Q: What are the two sequences?

A: The target is GTP cyclohydrolase 1: MPLSEAAVKVQAALQERGLETPMLPSVFTPEERKDKIEHHMKEILTLMSLDLSDDSLADTPRRIAKMYVDEIFSGLDYANFPKITVIDNKMGFDEMVRVQDISLTSTCEHHLVTIDGTATIAYLPRKKIIGLSKINRIVRFFAQRPQVQERLTQQVLVALQTLLETKDVAVKMDAVHYCVKSRGVMDSTSSTTTTALGGIFKSNPATRAEFLHQSK

The starting design is a 63-residue minibinder: GGGGEDDEEALRDFLEELAFHISLFLRWFKRNYGNSSKEKFEREFKKMLKEFLEDYFEQVRRQ

Q: Where do they meet?

A: The binder's two helices lie against a target loop running from Lys83 to Glu95, and the first also reaches Val97 and the stretch from Ile129 to Arg137. All structures and changes in binding here are computed, not measured. Each trial is compared with the template, the best design so far.

Q: The first trial changes the binder's Gln59 to Ser, in the second helix. What happens?

A: Computed binding goes down. Gln59 lies against the target's Ile87 and Asp88, hydrogen bonding to the Asp88 backbone. The shorter serine meets Thr85 and bonds to the backbone of Ile84 and Val86 instead, apparently a poor trade in this setting.

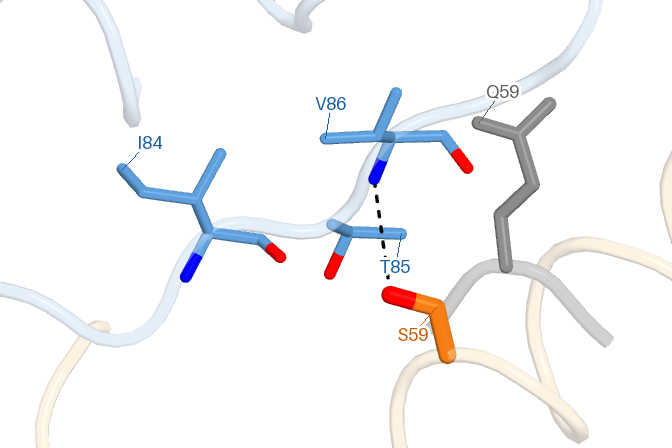
Gln59 to Ser beside the target's Ile84, Thr85 and Val86, with the old side chain gray, the new one orange and target residues blue. Each close-up shows one of several predicted models, with close polar atoms joined by dashes; a bond that most other predictions lack is treated as absent in the text.

Q: What about Arg27 to His, Arg31 to Ile and Gln63 to Met together?

A: Predicted affinity falls sharply. Both first-helix arginines form salt bridges with the target's Glu95, and Arg31 also with Asp94; their replacements only graze the surface. At the binder's tail, Met63 touches Thr85 and Val86 but lacks glutamine's bond to the Val86 backbone. Losing the charge pairs is a plausible cause, though no mutation is isolated.

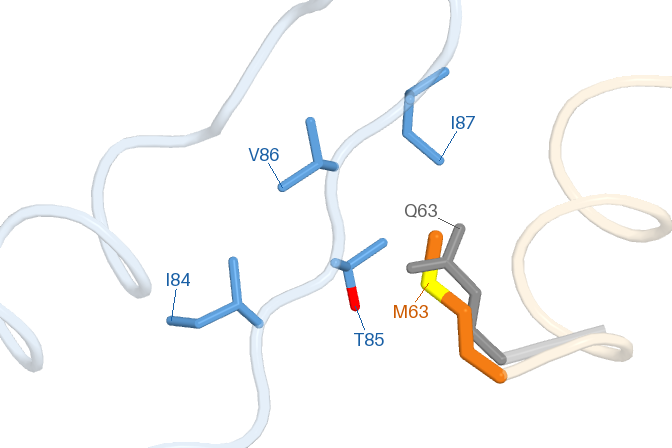
Gln63 to Met near the target's Thr85 and Val86.

Q: And Asp55 to Ser, in the second helix?

A: Computed binding is about the same, so the template stays. Aspartate's salt bridge with the target's Lys90 gives way to contact with Ile87 and Asp88 and a hydrogen bond to the Asp88 backbone. The exchanges seem to cancel.

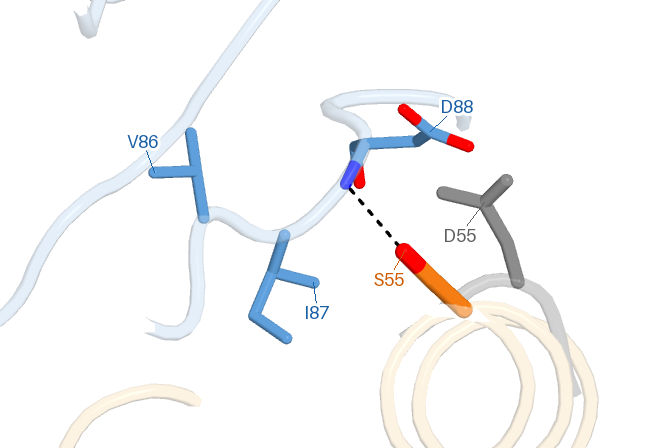
Asp55 to Ser beside the target's Val86, Ile87 and Asp88.

Q: What does Glu51 to Tyr do, one turn earlier?

A: The design is predicted to bind better and becomes the template. Glu51 has no lasting contact with the target, whereas tyrosine rests against Lys90 and Met91. An aromatic ring suits methionine and the hydrocarbon stem of lysine, so the gain probably comes from covering them.

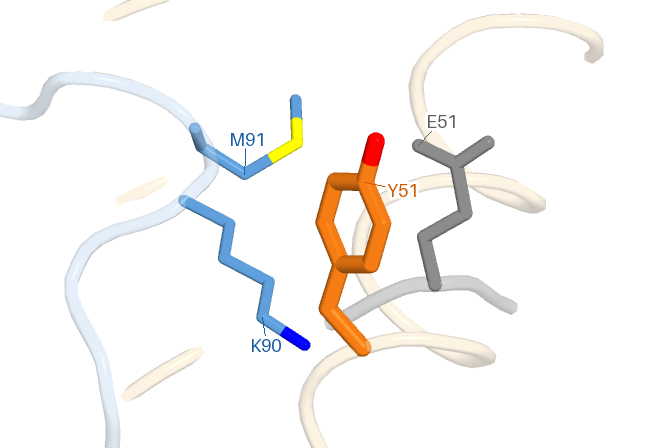
Glu51 to Tyr with the target's Lys90 and Met91.

Q: Next come Leu15 to Lys, Arg31 to Lys and Tyr56 to Phe. How do they fare?

A: Predicted affinity falls. Binder position 15 stays out of the interface, Lys31 keeps the salt bridges to the target's Asp94 and Glu95, and Phe56 touches Thr85 as tyrosine does. The contacts don't explain the drop.

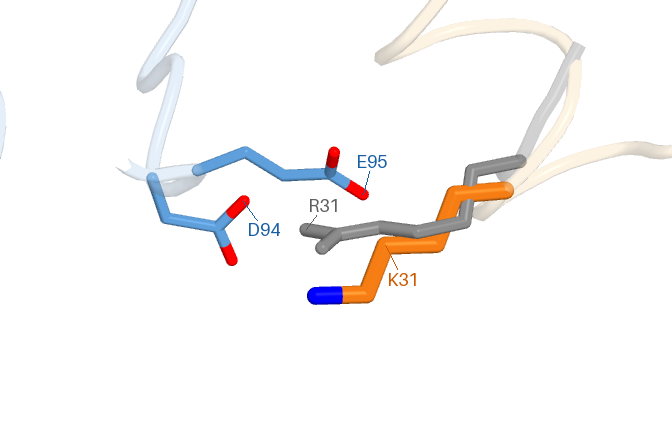
Arg31 to Lys facing the target's Asp94 and Glu95.

Q: What follows from Met48 to Val, Tyr51 to Arg and Gln59 to Ile?

A: Computed binding goes down steeply, and the binder can no longer be placed reliably. In the template, Met48 and Tyr51 both touch the target's Met91, while Gln59 now bonds to the Val86 backbone. Isoleucine's side chain cannot make that bond, and valine and isoleucine both favor helices less than the residues they replace. Any of the mutations could contribute.

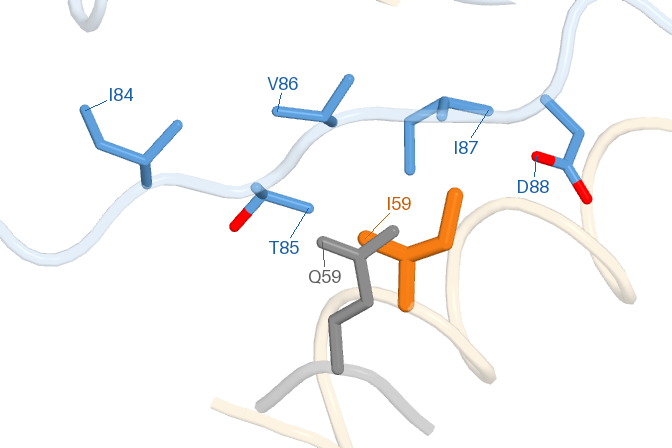
Gln59 to Ile, laid onto the earlier pose, beside the target's Ile84 through Asp88.

Q: What if Glu17, in the first helix, changes to Asp?

A: The variant is predicted to bind worse. The shorter acid keeps the salt bridge to the target's Lys134. Nearby, the binder's Asp13 loses its own bridge to that lysine, while Glu16 gains a hydrogen bond to Ser133. This reshuffling may account for the cost.

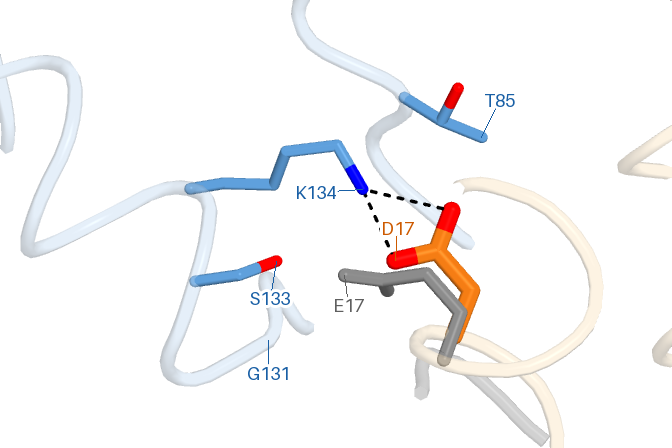
Glu17 to Asp near the target's Gly131, Ser133 and Lys134.

Q: And Arg31 to Lys by itself?

A: Predicted affinity is essentially unchanged, and the template keeps arginine. Either side chain pairs with the target's Asp94 and Glu95, so a long, positive residue seems sufficient. This also points toward Lys15 or Phe56 as the source of the earlier drop.

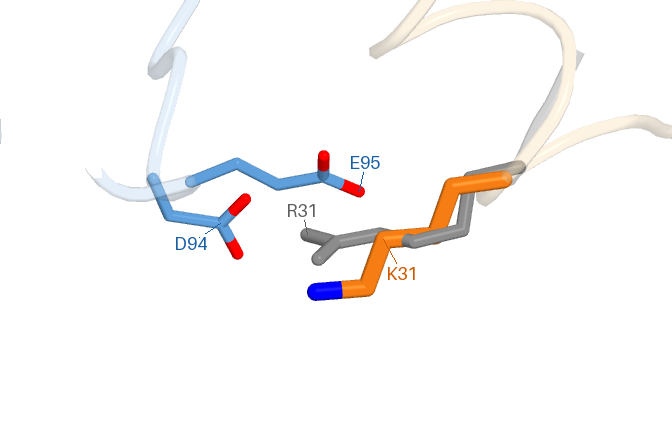
Arg31 to Lys alongside the target's Asp94 and Glu95.

Q: What happens when Glu17 to Asp, Asp55 to Ser and Gln59 to Ser are combined?

A: Computed binding goes up, and all three join Tyr51 in the template. In the outgoing template, Asp55 sits close to the target's Asp88, a like charge. Serine removes that repulsion while keeping the bond to the Asp88 backbone. Ser59 preserves the bond to the Val86 backbone, and Asp17 still pairs with Lys134. The binder's Glu16, His21 and Gln63 gain contacts with Ser133, Phe93 and Thr85, respectively.

None of these mutations helps alone, though the serines were tried singly only before Tyr51 was present. Perhaps two small side chains let the helix settle against the loop, but the credit belongs to the combination.

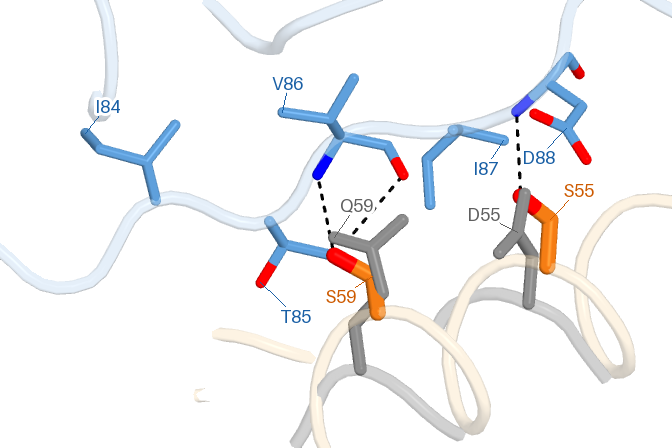
Asp55 to Ser and Gln59 to Ser along the target's Ile84 through Asp88.

Q: How does Tyr51 to Phe compare?

A: It is predicted to bind far worse. The ring still meets the target's Lys90 and Met91, and the missing hydroxyl has no evident bonding partner in the template. Farther away, the binder's Phe20 loses Val97 and Ile129 while Phe52 gains Met91 and Phe93. That suggests a shifted pose, but the local contacts leave the size of the loss unexplained.

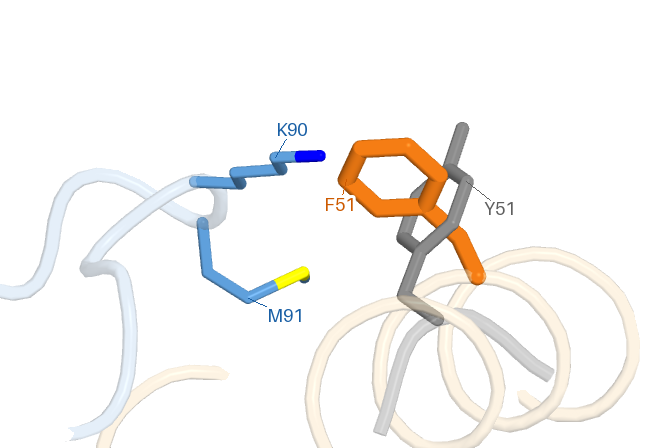
Tyr51 to Phe against the target's Lys90 and Met91.

Q: What about Leu24 to Val, Tyr51 to His and Gln63 to Tyr?

A: Predicted affinity drops a long way. The binder's Leu24 spans the target's Phe93 and Ile129, while the shorter valine reaches only Phe93. His51 retains Lys90 and Met91. Tyr63 touches Glu5, Ala6, Ile84 and Val86 but gives up glutamine's hydrogen bonds to Thr85 and the Ile84 backbone. The new contacts evidently don't compensate, though the blame cannot be divided.

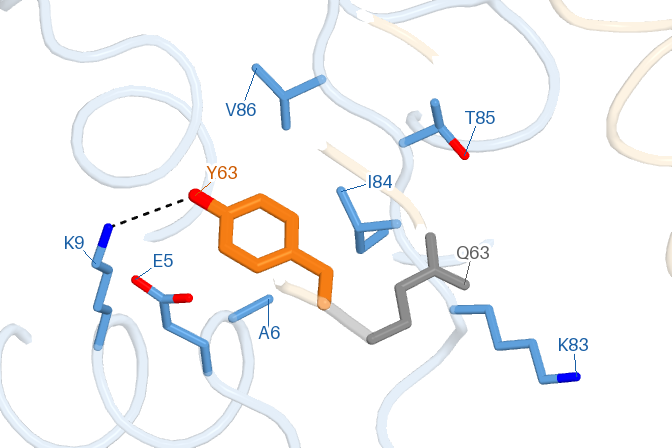
Gln63 to Tyr among the target's Glu5, Ala6, Ile84, Thr85 and Val86.

Q: And Tyr56 to Thr, in the second helix?

A: Computed binding goes down heavily, with no dependable placement for the binder. Tyr56 covers the target's Thr85 and Ile87. Threonine is probably too short to do so, and its branched side chain may also unsettle the helix.

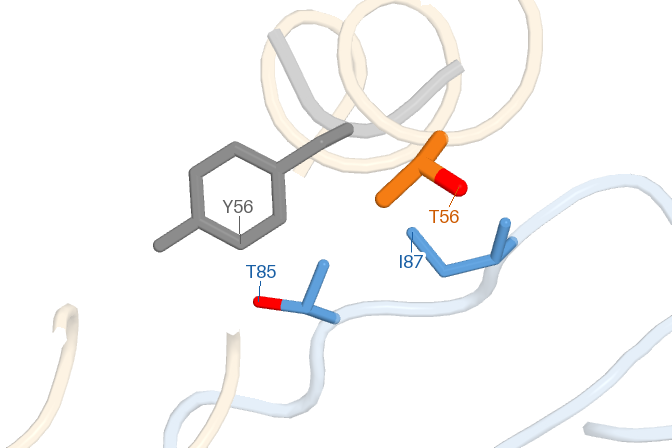
Tyr56 to Thr, laid onto the earlier pose, near the target's Thr85 and Ile87.

Q: What comes of Arg31 to Lys, Glu44 to Asp and Ser55 to Asn?

A: The design is predicted to bind much worse. Lys31 pairs with the target's Asp94 as well as Glu95, position 44 only brushes Met91 either way, and Asn55 keeps serine's contacts while adding a hydrogen bond to Asp88. The binder's His21 loses Phe93, but little else explains the result. Since Lys31 is neutral in an earlier template, the other two are likelier causes.

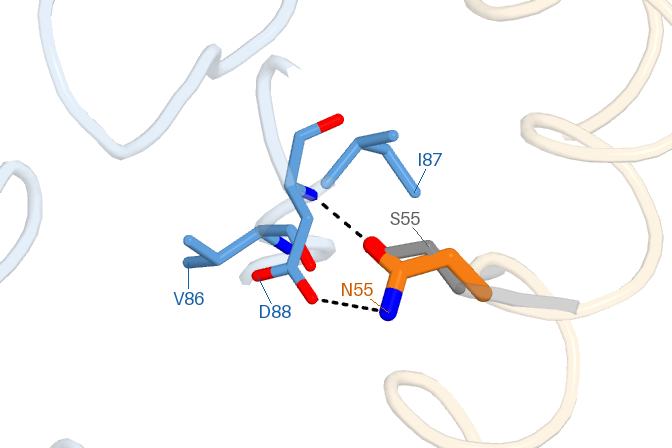
Ser55 to Asn beside the target's Val86, Ile87 and Asp88.

Q: What does Ser55 to Ala do?

A: Predicted affinity falls. Alanine still touches the target's Ile87 but loses Asp88, including the backbone hydrogen bond. Small size alone seems insufficient here; serine's hydroxyl appears to matter.

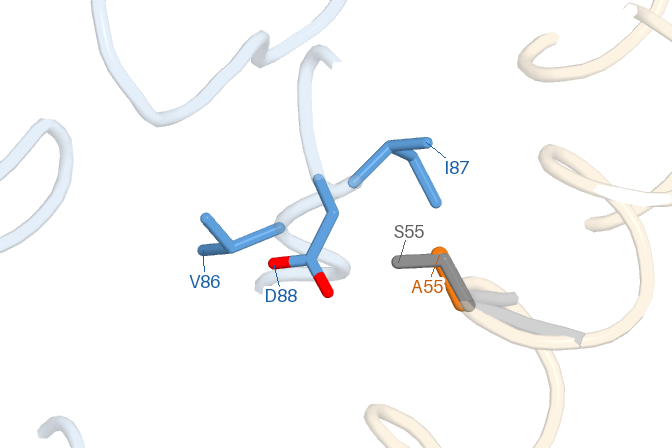
Ser55 to Ala near the target's Ile87 and Asp88.

Q: How about Met48 to Ile, Ser55 to Arg and Ser59 to Thr?

A: Computed binding goes down markedly. Ile48 hardly reaches the target's Met91. Arg55 bonds to the backbone of Val86 instead of Asp88, and Thr59 loses serine's Val86 bond and only skims Thr85. The binder's Tyr51 also moves from Met91 toward Ile87 and Asp88. Together, the mutations seem to shift the second helix along the loop.

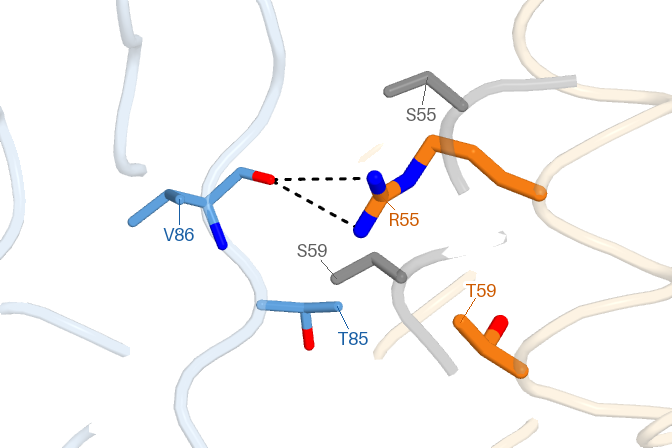
Ser55 to Arg and Ser59 to Thr by the target's Thr85 and Val86.

Q: And Phe20 to Tyr, in the first helix?

A: The variant is predicted to bind worse. Phenylalanine nestles among the target's Val97, Ile129, Ile130 and Gly131, while tyrosine loses these and touches Leu132 instead. The largely nonpolar patch probably accommodates the added hydroxyl poorly.

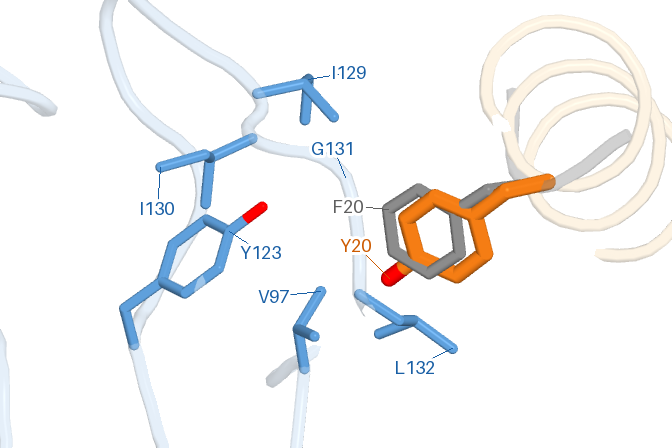
Phe20 to Tyr among the target's Val97 and Ile129 through Leu132.

Q: Which design is best overall?

A: The one carrying Glu17 to Asp, Glu51 to Tyr, Asp55 to Ser and Gln59 to Ser. It is predicted to bind far better than the start, with a confidently modelled interface.

Its sequence is: GGGGEDDEEALRDFLEDLAFHISLFLRWFKRNYGNSSKEKFEREFKKMLKYFLESYFESVRRQ

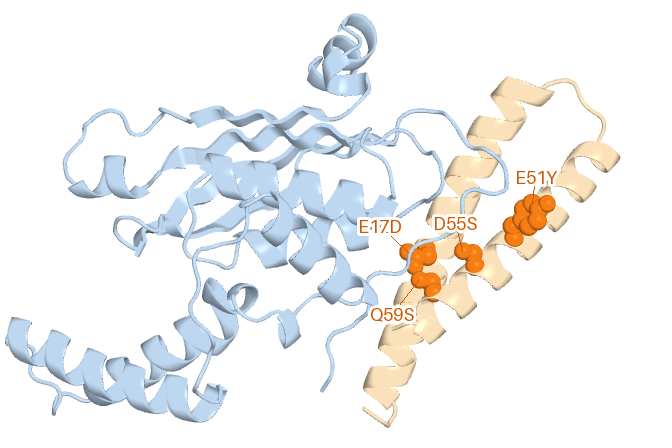
The final complex, with the target pale blue, the binder pale orange and the side chains that differ from the start as orange spheres.

Q: What does this target want from a binder?

A: The predictions favor a nonpolar center: the binder's Phe20 against the target's Val97 and Ile129, and Leu24 against Phe93 and Ile129. Binder residues Phe25, Trp28 and Met48 surround Met91, though none is tested alone. Position 51 prefers tyrosine over the target's Lys90 and Met91, and position 56 appears to need a large ring over Thr85 and Ile87.

Along the target's exposed loop backbone, the favored arrangement has small hydrogen-bonding serines at binder positions 55 and 59, with Gln63 beyond them. The serines help as a set with Asp17. At the edges, charges are complementary: the binder's Asp13 and Asp17 face Arg137 and Lys134, and arginine or lysine at 31 faces Glu95.

The predictions argue against adding a hydroxyl at 20, removing one at 51 or 55, or shrinking 56 to threonine. Less certainly, since these changes come in groups, they disfavor larger residues at 55 and 59 and stripping the positive charges from 27 and 31.